The target was a DUF3024 domain-containing protein from Desulfuromonadia, and the sequence used here may be only one domain of it. Its binding site lay across several strands and the loops beside them. The binder was a helical minibinder of 90 residues. Every structure was computed, and every effect on binding came from a model's assessment of the predicted interface, with nothing measured.

Target sequence: MRRMSTVMELPELLKKRAEKLLFTFCQQAADDEFRPRHIRYRIEGLHINLYEVRRSAQNPEQHKQLPMAKLRYSPELNQWTLHHQNGEHWQLYLNITPTLELSKLFSAIQQDPLGFFWQE

Starting binder: DAEAILDALERIAEFLLRRLEEEGEDSEEIREAREDLRYILKQIRYRKRKGARAGSPEESQLVREFISFVEPMIRFIIRLLRALAARRRR

This is the structural model for those sequences.
Amino acid sequence: MRRMSTVMELPELLKKRAEKLLFTFCQQAADDEFRPRHIRYRIEGLHINLYEVRRSAQNPEQHKQLPMAKLRYSPELNQWTLHHQNGEHWQLYLNITPTLELSKLFSAIQQDPLGFFWQE
Amino acid sequence: DAEAILDALERIAEFLLRRLEEEGEDSEEIREAREDLRYILKQIRYRKRKGARAGSPEESQLVREFISFVEPMIRFIIRLLRALAARRRR
């Protein structure tokens, strides 16, 4: 236990609730009638990292994970912010306000009106 | 008046960014807030430049929408900084 006091993690109940919502989101994305998408997630400290899984064009039997979104939780304010990838940086997504409701953030990612989350 | 609001938001973002750099604390939360503020400030300045030259109704509406999202985000960062300062006094 090298870093017990310096690593902030999601409260257990919030983490379990987030995992249920993430499972539903990932399933709905895979079942999308128009454009099915394969999403994986990792919960790392106060962050939820989302990846799109795609087959490699060079080696179709392999899959690669493309980072697409990061959700940051503030324990002080009990709210999430959404970030999209821009090169080696995560940029704040300005078209949504901070919220506790993860479903709102998932809807923004799925709709992606500015084209920030789904790589082509 | 959208231009006046953007000017005020720019000054607030610049003040907050300076305060974060002067505090000297280098927690992950402070580093993330600095990165977010730098990006917000860049976007505010971009909108000020376009708004000053365009004047079209469509561009004015886009600036108002930008303000409607950015203002709550700046308030979130102010609240975060106040909460972190209160935590240090304990």
């Amino acid at each position: 236990m090298r870093r017990m006091s310096t690593v902030m993690e999601l409260p257990e109940l919030l983490k379990k609730r987030a995992e249920k919502l993430l499972f539903t989101f990932c399933q709905q994305a895979a079942d999308d009638e128009f454009r099915p998408r394969h999403i994986r997630y990792r919960i790392e400290g106060l962050h939820i990292n989302l990846y799109e899984v795609r087959r490699s064009a060079q080696n179709p039997e392999q899959h690669k994970q493309l980072p697409m979104a990061k959700l940051r939780y503030s324990p002080e304010l009990n709210q999430w912010t959404l970030h999209h990838q821009n090169g080696e940086h995560w940029q704040l997504y300005l078209n949504i306000t901070p919220t506790l409701e993860l479903s709102k953030l998932f809807s923004a990612i799925q709709q992606d009106p500015l084209g920030f989350f789904w790589q082509e | 008046d959208a231009e006046a609001i953007l000017d005020a938001l720019e000054r607030i973002a610049e003040f907050l960014l300076r305060r974060l750099e002067e505090e000297g604390e280098d927690s992950e939360e402070i580093r993330e807030a600095r990165e977010d503020l730098r990006y917000i400030l860049k976007q505010i300045r971009y909108r000020k430049r376009k708004g000053a030259r365009a004047g079209s109704p469509e561009e004015s509406q886009l600036v108002r929408e930008f303000i409607s999202f950015v203002e709550p985000m700046i308030r979130f960062i102010i609240r975060l900084l106040r909460a972190l300062a209160a935590r240090r006094r304990r």

Helices 2 and 3 of the binder faced the site. On helix 2, E32 and D36 formed salt bridges with the target's R72, while Y39, I40 and Q43 lay against the target's L92 or L94. Helix 3 ran from F69, near the target's L94, to R87, which paired with the target's E76. All mutations were in the binder, and each variant was built on and compared with the current lead, initially the starting design.

The variant I40L+F69Y+F76L came out far behind in the prediction. L40 and Y69 kept their predecessors' contacts and added the target's L94 and T97, respectively. The conspicuous loss was at position 76, where phenylalanine had spanned the target's S74, L77, Q79, T81 and P98, and leucine reached only L77. A smaller side chain probably could not cover that patch, although the three mutations were not separated.

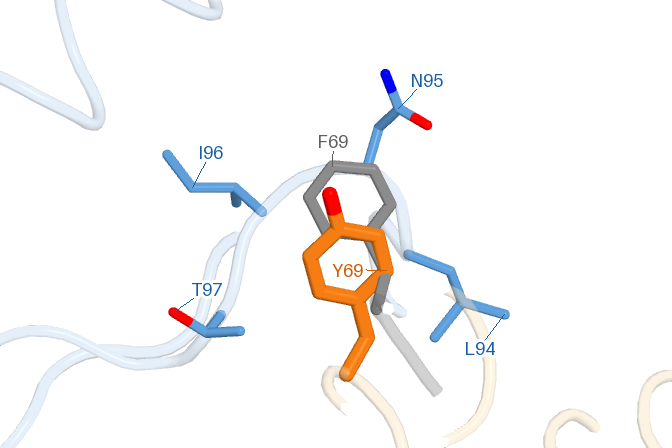
F69Y near the target's L94, N95, I96 and T97, with the old side chain in gray, the new one in orange and target residues in blue. Dashes in these pictures mark polar contacts in a single prediction; a bond that most other predictions lack is treated as absent in the text.

With F69N+A83H, the prediction put the design behind. F69 had rested on the target's L94, N95 and I96, whereas the smaller, polar asparagine touched only N95. H83 added the target's L77 to its contact with E76, but the binder's neighbouring L84 lost E76. Either the thinner packing or the bulkier residue at 83 could have been responsible.

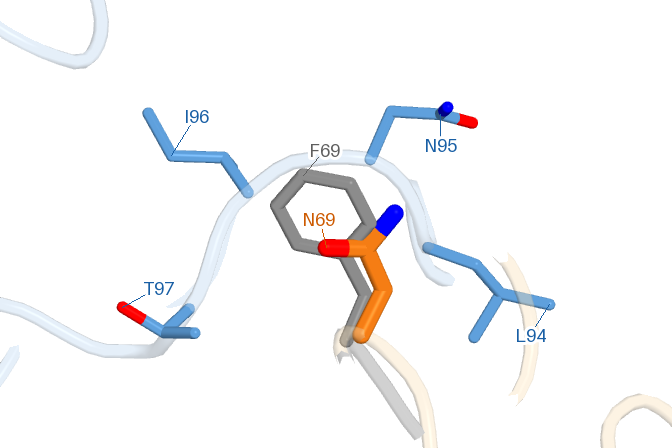
F69N beside the target's L94, N95, I96 and T97.

Q43K+F76H finished far behind the current lead. K43 still lay on the target's L94, but now brought a charge to that nonpolar side chain. H76 retained the target's L77, T81 and P98 and made a hydrogen bond to Q79, while losing S74. A polar ring may have been a poor substitute for phenylalanine there, even with the new bond.

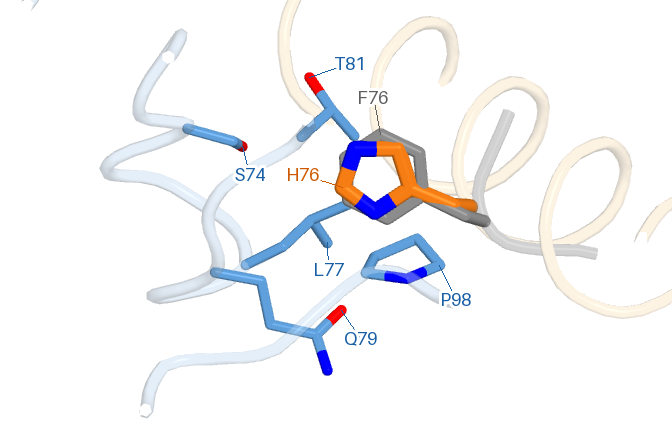
F76H among the target's S74, L77, Q79, T81 and P98.

D36H+Q43T+L80K fell far behind, and the model could not place the binder with confidence. In the current lead, D36 paired with the target's R72 and touched L92, Q43 met L94, and L80 lay against E76. Removing the acid that faced R72 was a plausible cause, but there was no reliable structure in which to check it.

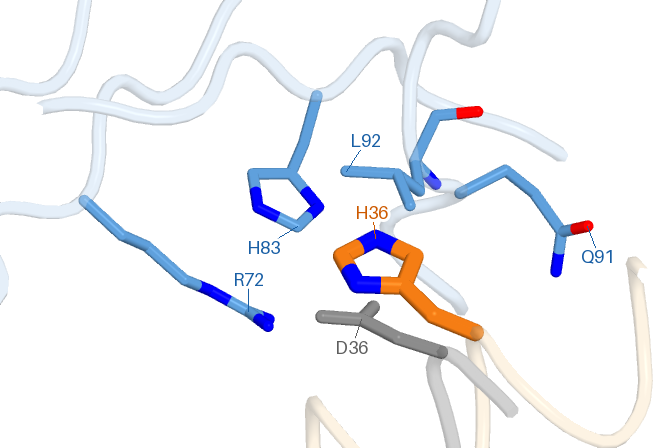
D36H near the target's R72, H83, Q91 and L92, with the variant overlaid on the earlier design's pose.

For E28G+E29D+R87A, the result was a design that came out behind. G28 gave up a marginal contact with the target's H47, and D29 still held a negative charge near the target's E76. A87 could no longer form a salt bridge with E76. The variant thus kept a likely repulsion and removed an attraction, and glycine may also have loosened the helix.

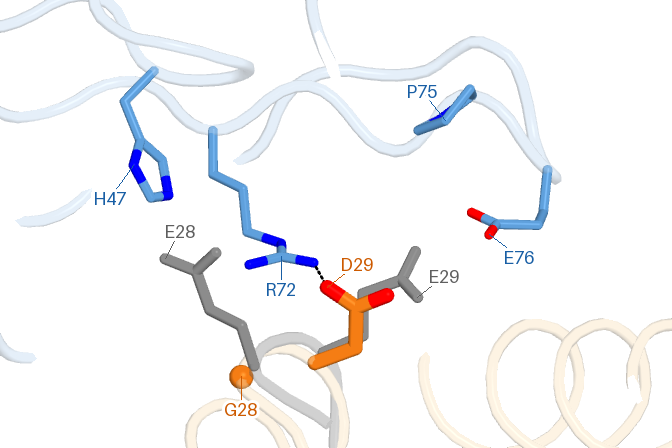
E29D and E28G with the target's H47, R72, P75 and E76.

E32W+M73Q came out about level in the prediction. Tryptophan traded the glutamate's hydrogen bond to the target's H47 and salt bridge with R72 for broad packing against H47, K70, R72, H83 and W90. Q73 kept methionine's contacts with the target's L92 and P98 and added hydrogen bonds to the backbone of L94 and I96. The binder's F69 and V70 lost some packing, so gains and losses may have cancelled.

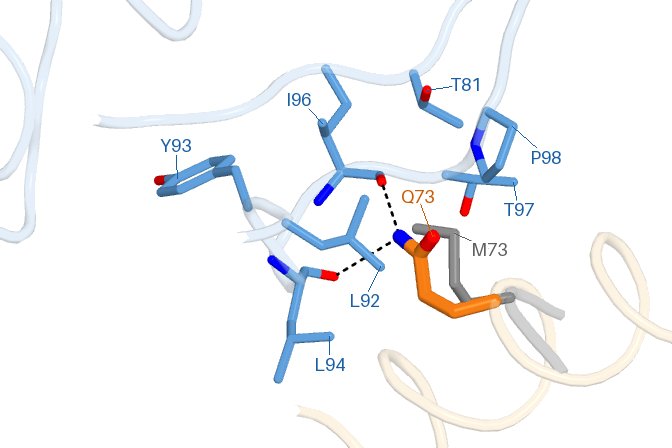
M73Q amid the target's T81, L92, Y93, L94, I96, T97 and P98.

The pair E32A+P72I trailed the current lead. Alanine still touched the target's R72 but made neither the salt bridge nor the bond to H47, while I72 met the target's T97 as proline had. The binder's E28 and E29 picked up hydrogen bonds to H47 and S74, and its Y39, F69 and V70 each shed a contact. Alanine seemed to offer neither glutamate's charge nor tryptophan's surface.

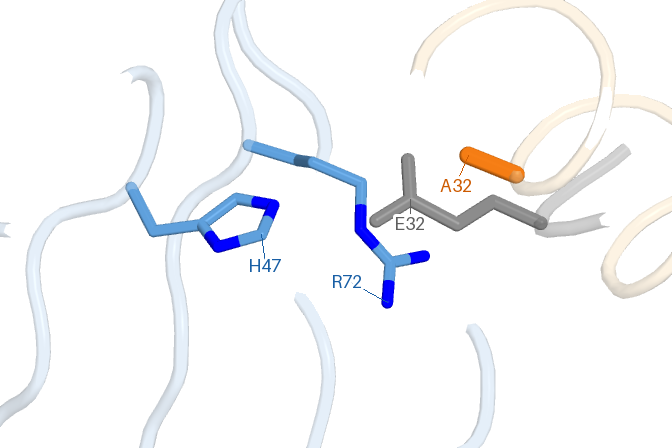
E32A next to the target's H47 and R72.

E32N+F69L landed far behind in the prediction. The neutral N32 merely lay against the target's R72, and L69 kept N95 while losing L94 and I96. The binder's E28 and E29 again gained hydrogen bonds, and its M73 reached L94, but these apparently did not make up for contacts lost on both helices.

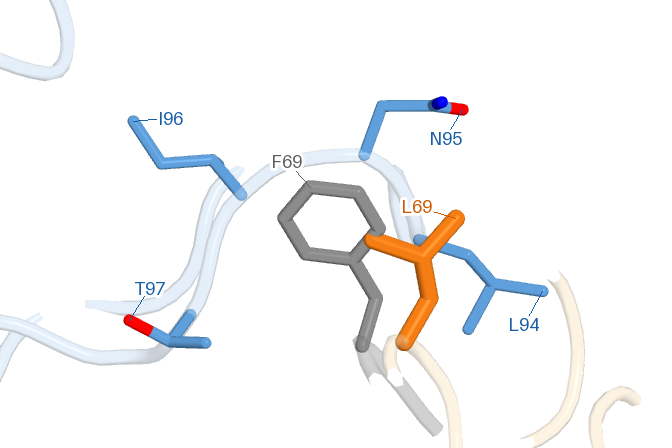
F69L alongside the target's L94, N95, I96 and T97.

The prediction placed F66I+V70I+L84Y behind. F66 had grazed the target's L94, V70 had packed against it, and L84 had touched E76. None of the replacements kept a steady contact with the target, even though two were larger. Added bulk at these edges evidently did not supply added interface.

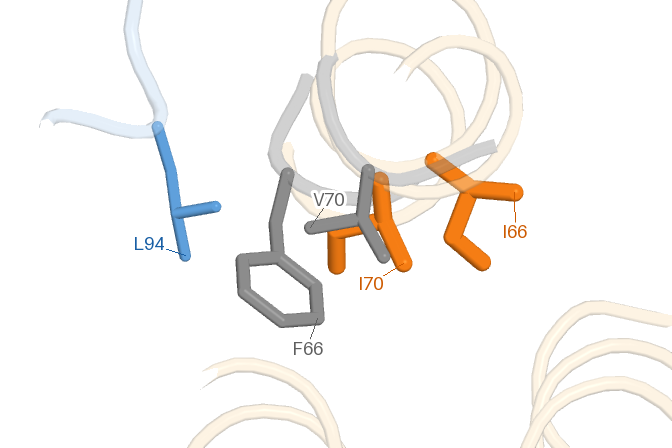
V70I and F66I near the target's L94.

I40M+L80F also came out behind. M40 reached both L92 and L94 of the target, where isoleucine had met only L92. F80, however, gave up leucine's packing on the target's E76 and only brushed L77, and the binder's L84 lost E76 too. The contacts suggested that the ring fitted poorly beside that loop, though a cost from methionine could not be excluded.

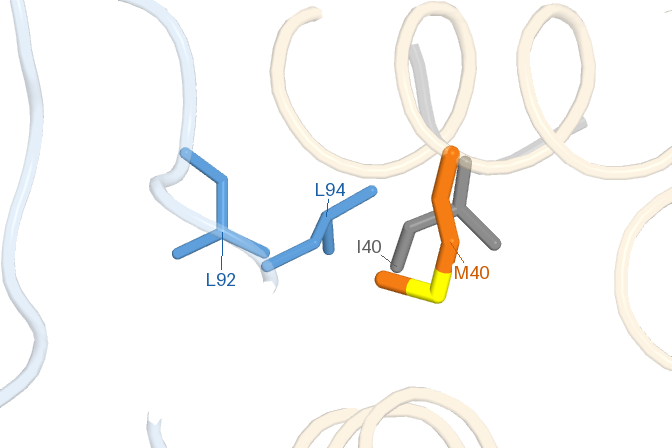
I40M against the target's L92 and L94.

F69N+P72V came out ahead in the prediction and became the current lead. In place of phenylalanine's packing on the target's L94, N95 and I96, N69 made a hydrogen bond to the backbone of L94 and touched T97. V72 kept proline's contact with T97, while the binder's V70 lost L94 and its F76 lost S74. Replacing a proline within a helix restores a backbone hydrogen-bond donor, which may have helped seat the asparagine. Since F69N and a different replacement of P72 had each appeared in a variant that fell behind, the accompanying mutations seemed to matter.

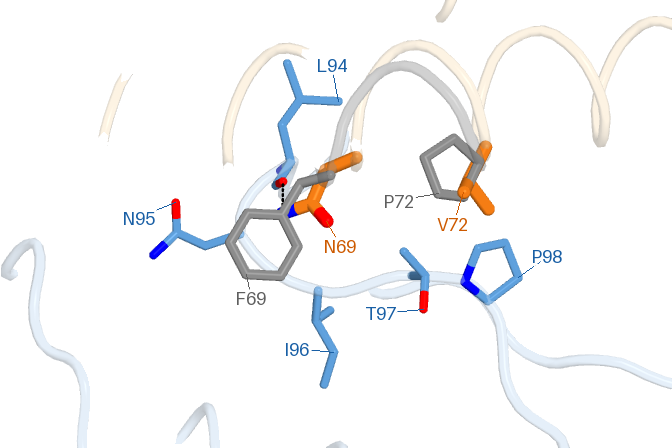
F69N and P72V along the target's L94, N95, I96, T97 and P98.

Built on this lead, E32W+I40V+A83H dropped far behind, with no dependable placement on the target. E32W had been tolerated before, so suspicion fell more on the other two. Valine shortened the side chain that met the target's L92, and histidine enlarged the one against E76, but neither effect could be confirmed.

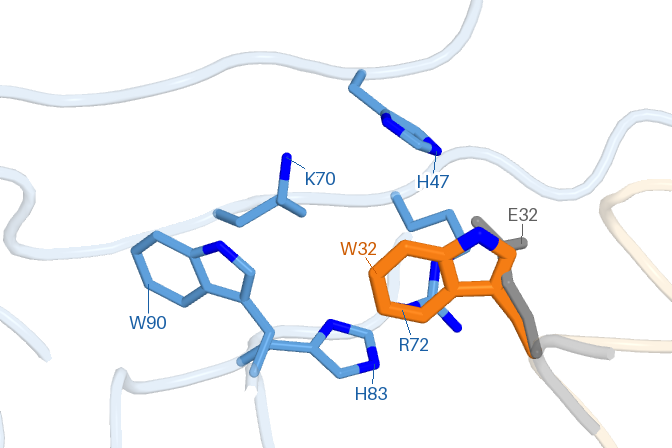
E32W with the target's H47, K70, R72, H83 and W90.

Y39T+I40Y+F76I ended far behind in the prediction, and its binding arrangement was uncertain. It removed the tyrosine that covered the target's Q91, L92 and L94, put a large ring where I40 had met L92, and took away the phenylalanine over L77, Q79, T81 and P98. Reshaping so much of the central packing at once was probably too disruptive.

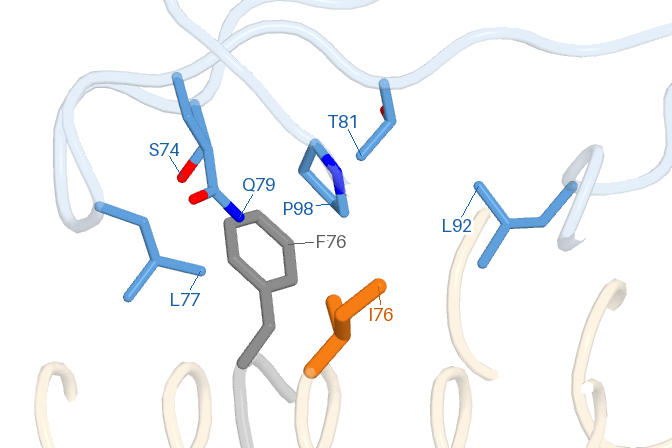
F76I with the target's S74, L77, Q79, T81, L92 and P98.

E29R+A33E+Q43V moved ahead in the prediction and was carried forward as the current lead. E29 had put a like charge near the target's E76, whereas R29 formed a salt bridge with it and packed against L46. A33 had made no lasting contact, but E33 joined the acids paired with the target's R72. V43 kept the contact with the target's L94 using a wholly nonpolar side chain, and the binder's L80 gained S74. Better charge matching was a likely reason, though no mutation could be credited alone.

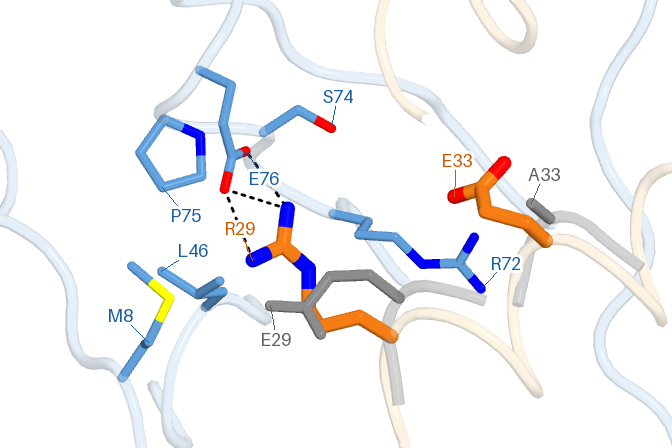
E29R and A33E with the target's M8, L46, R72, S74, P75 and E76.

R18K+L62A drew roughly level with the current lead. Neither position, on helix 1 and helix 3 respectively, touched the target steadily before or after, which fitted the unchanged prediction.

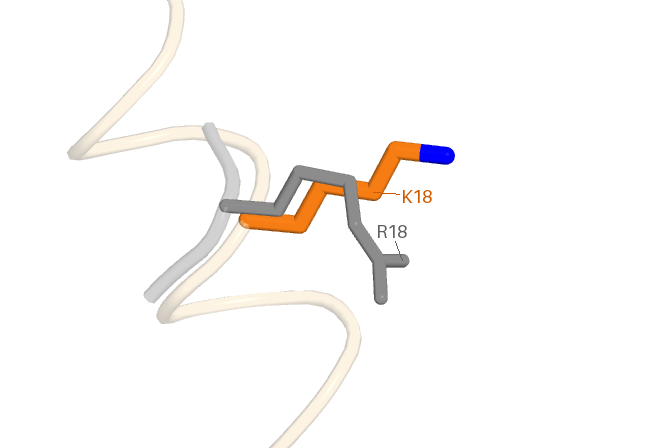
R18K, with no target residue close enough to be drawn.

With M73Q+R89A, the design again came out about even. Q73 preserved the packing that methionine now made on the target's L92, L94 and P98, and added a hydrogen bond to the backbone of I96. Meanwhile the binder's N69 exchanged its backbone bond to L94 for simple packing, so one bond may have offset the other. Position 89 stayed clear of the target.

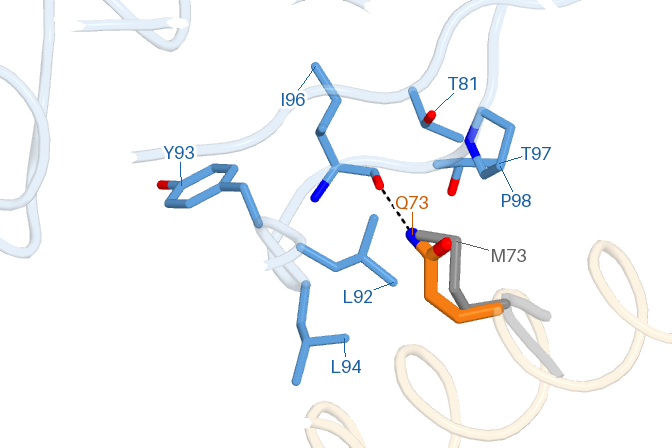
M73Q surrounded by the target's T81, L92, Y93, L94, I96, T97 and P98.

E32W+S68G+R88A was neither clearly ahead nor behind. W32 packed against the target's L46, H47 and R72 in place of glutamate's polar bonds. The binder's E33 lost its salt bridge with R72, while its D36 gained a hydrogen bond to the target's H83. Positions 68 and 88 had no steady contacts, so this looked like an even trade around R72.

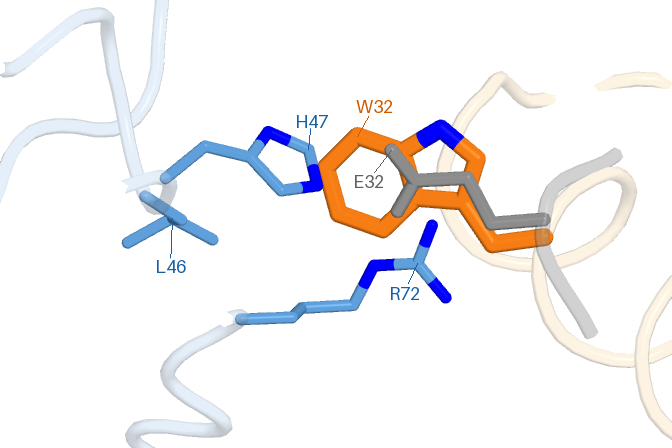
E32W beside the target's L46, H47 and R72.

Tried on this lead, E32W+M73Q once more came out about level. W32 covered the target's L46, H47 and R72, with the same loss at the binder's E33 and gain at its D36. Q73 bonded to the backbone of the target's I96, and the binder's N69 switched its hydrogen bond from L94 to N95. The interface was rearranged without a clear predicted benefit.

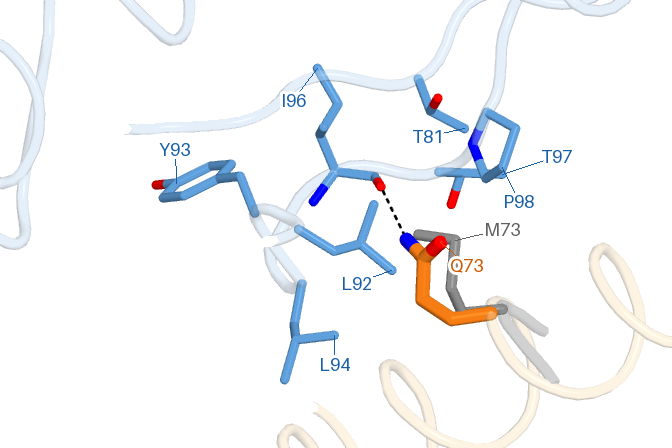
M73Q with the target's T81, L92, Y93, L94, I96, T97 and P98.

R29N+I40W+F76V came out far behind, leaving the model unsure where the binder sat. It removed the charge paired with the target's E76, put a very bulky ring where I40 met L92 and L94, and shrank the side chain over L77, Q79, T81 and P98. Any of these could have undermined the interface.

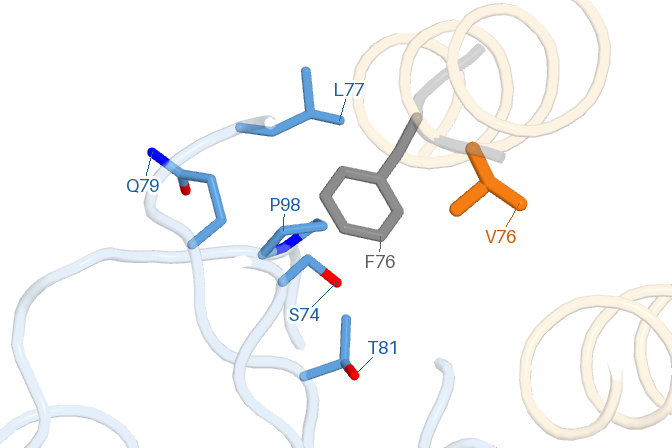
F76V near the target's S74, L77, Q79, T81 and P98, with the variant superimposed on the earlier design's pose.

The best design overall was therefore the one carrying E29R+A33E+Q43V+F69N+P72V. It came out far ahead of the starting binder in the prediction, with a confidently modelled interface.

Final binder: DAEAILDALERIAEFLLRRLEEEGEDSERIREEREDLRYILKVIRYRKRKGARAGSPEESQLVREFISNVEVMIRFIIRLLRALAARRRR

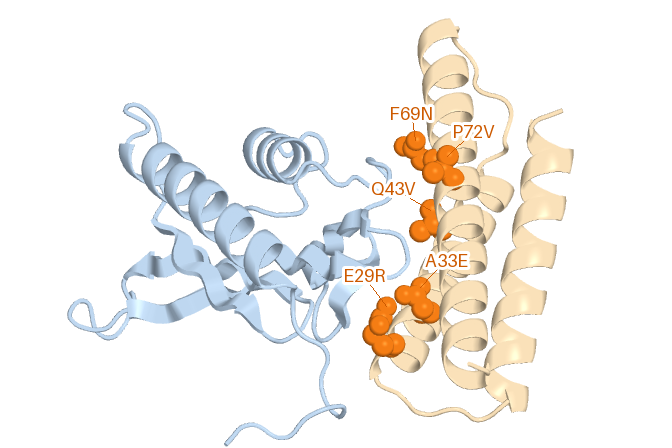
The whole final complex, with the target in pale blue, the binder in pale orange and side chains that differ from the start as orange spheres.

Taken together, the predictions favored matched charges beside a well-fitted nonpolar core, although mutations always came in groups and each assignment remained an inference. The target's R72 was best served by acids at binder positions 32, 33 and 36, and its E76 by arginines at 29 and 87. In the core, the predictions favored Y39, I40, V43 and M73 over the target's L92 and L94, and phenylalanine at 76 over L77, Q79, T81 and P98. Along the target's loop from L94 to T97, they favored a hydrogen-bonding asparagine at 69 together with valine at 72. Tryptophan at 32 and glutamine at 73 could be tolerated but brought no clear gain.

The predictions argued against replacing F76 or I40, since every variant that changed either fell behind. They also suggested avoiding an acid at 29, a small neutral residue at 32, the loss of D36 or R87, and rings in place of L80 or A83 beside the target's E76.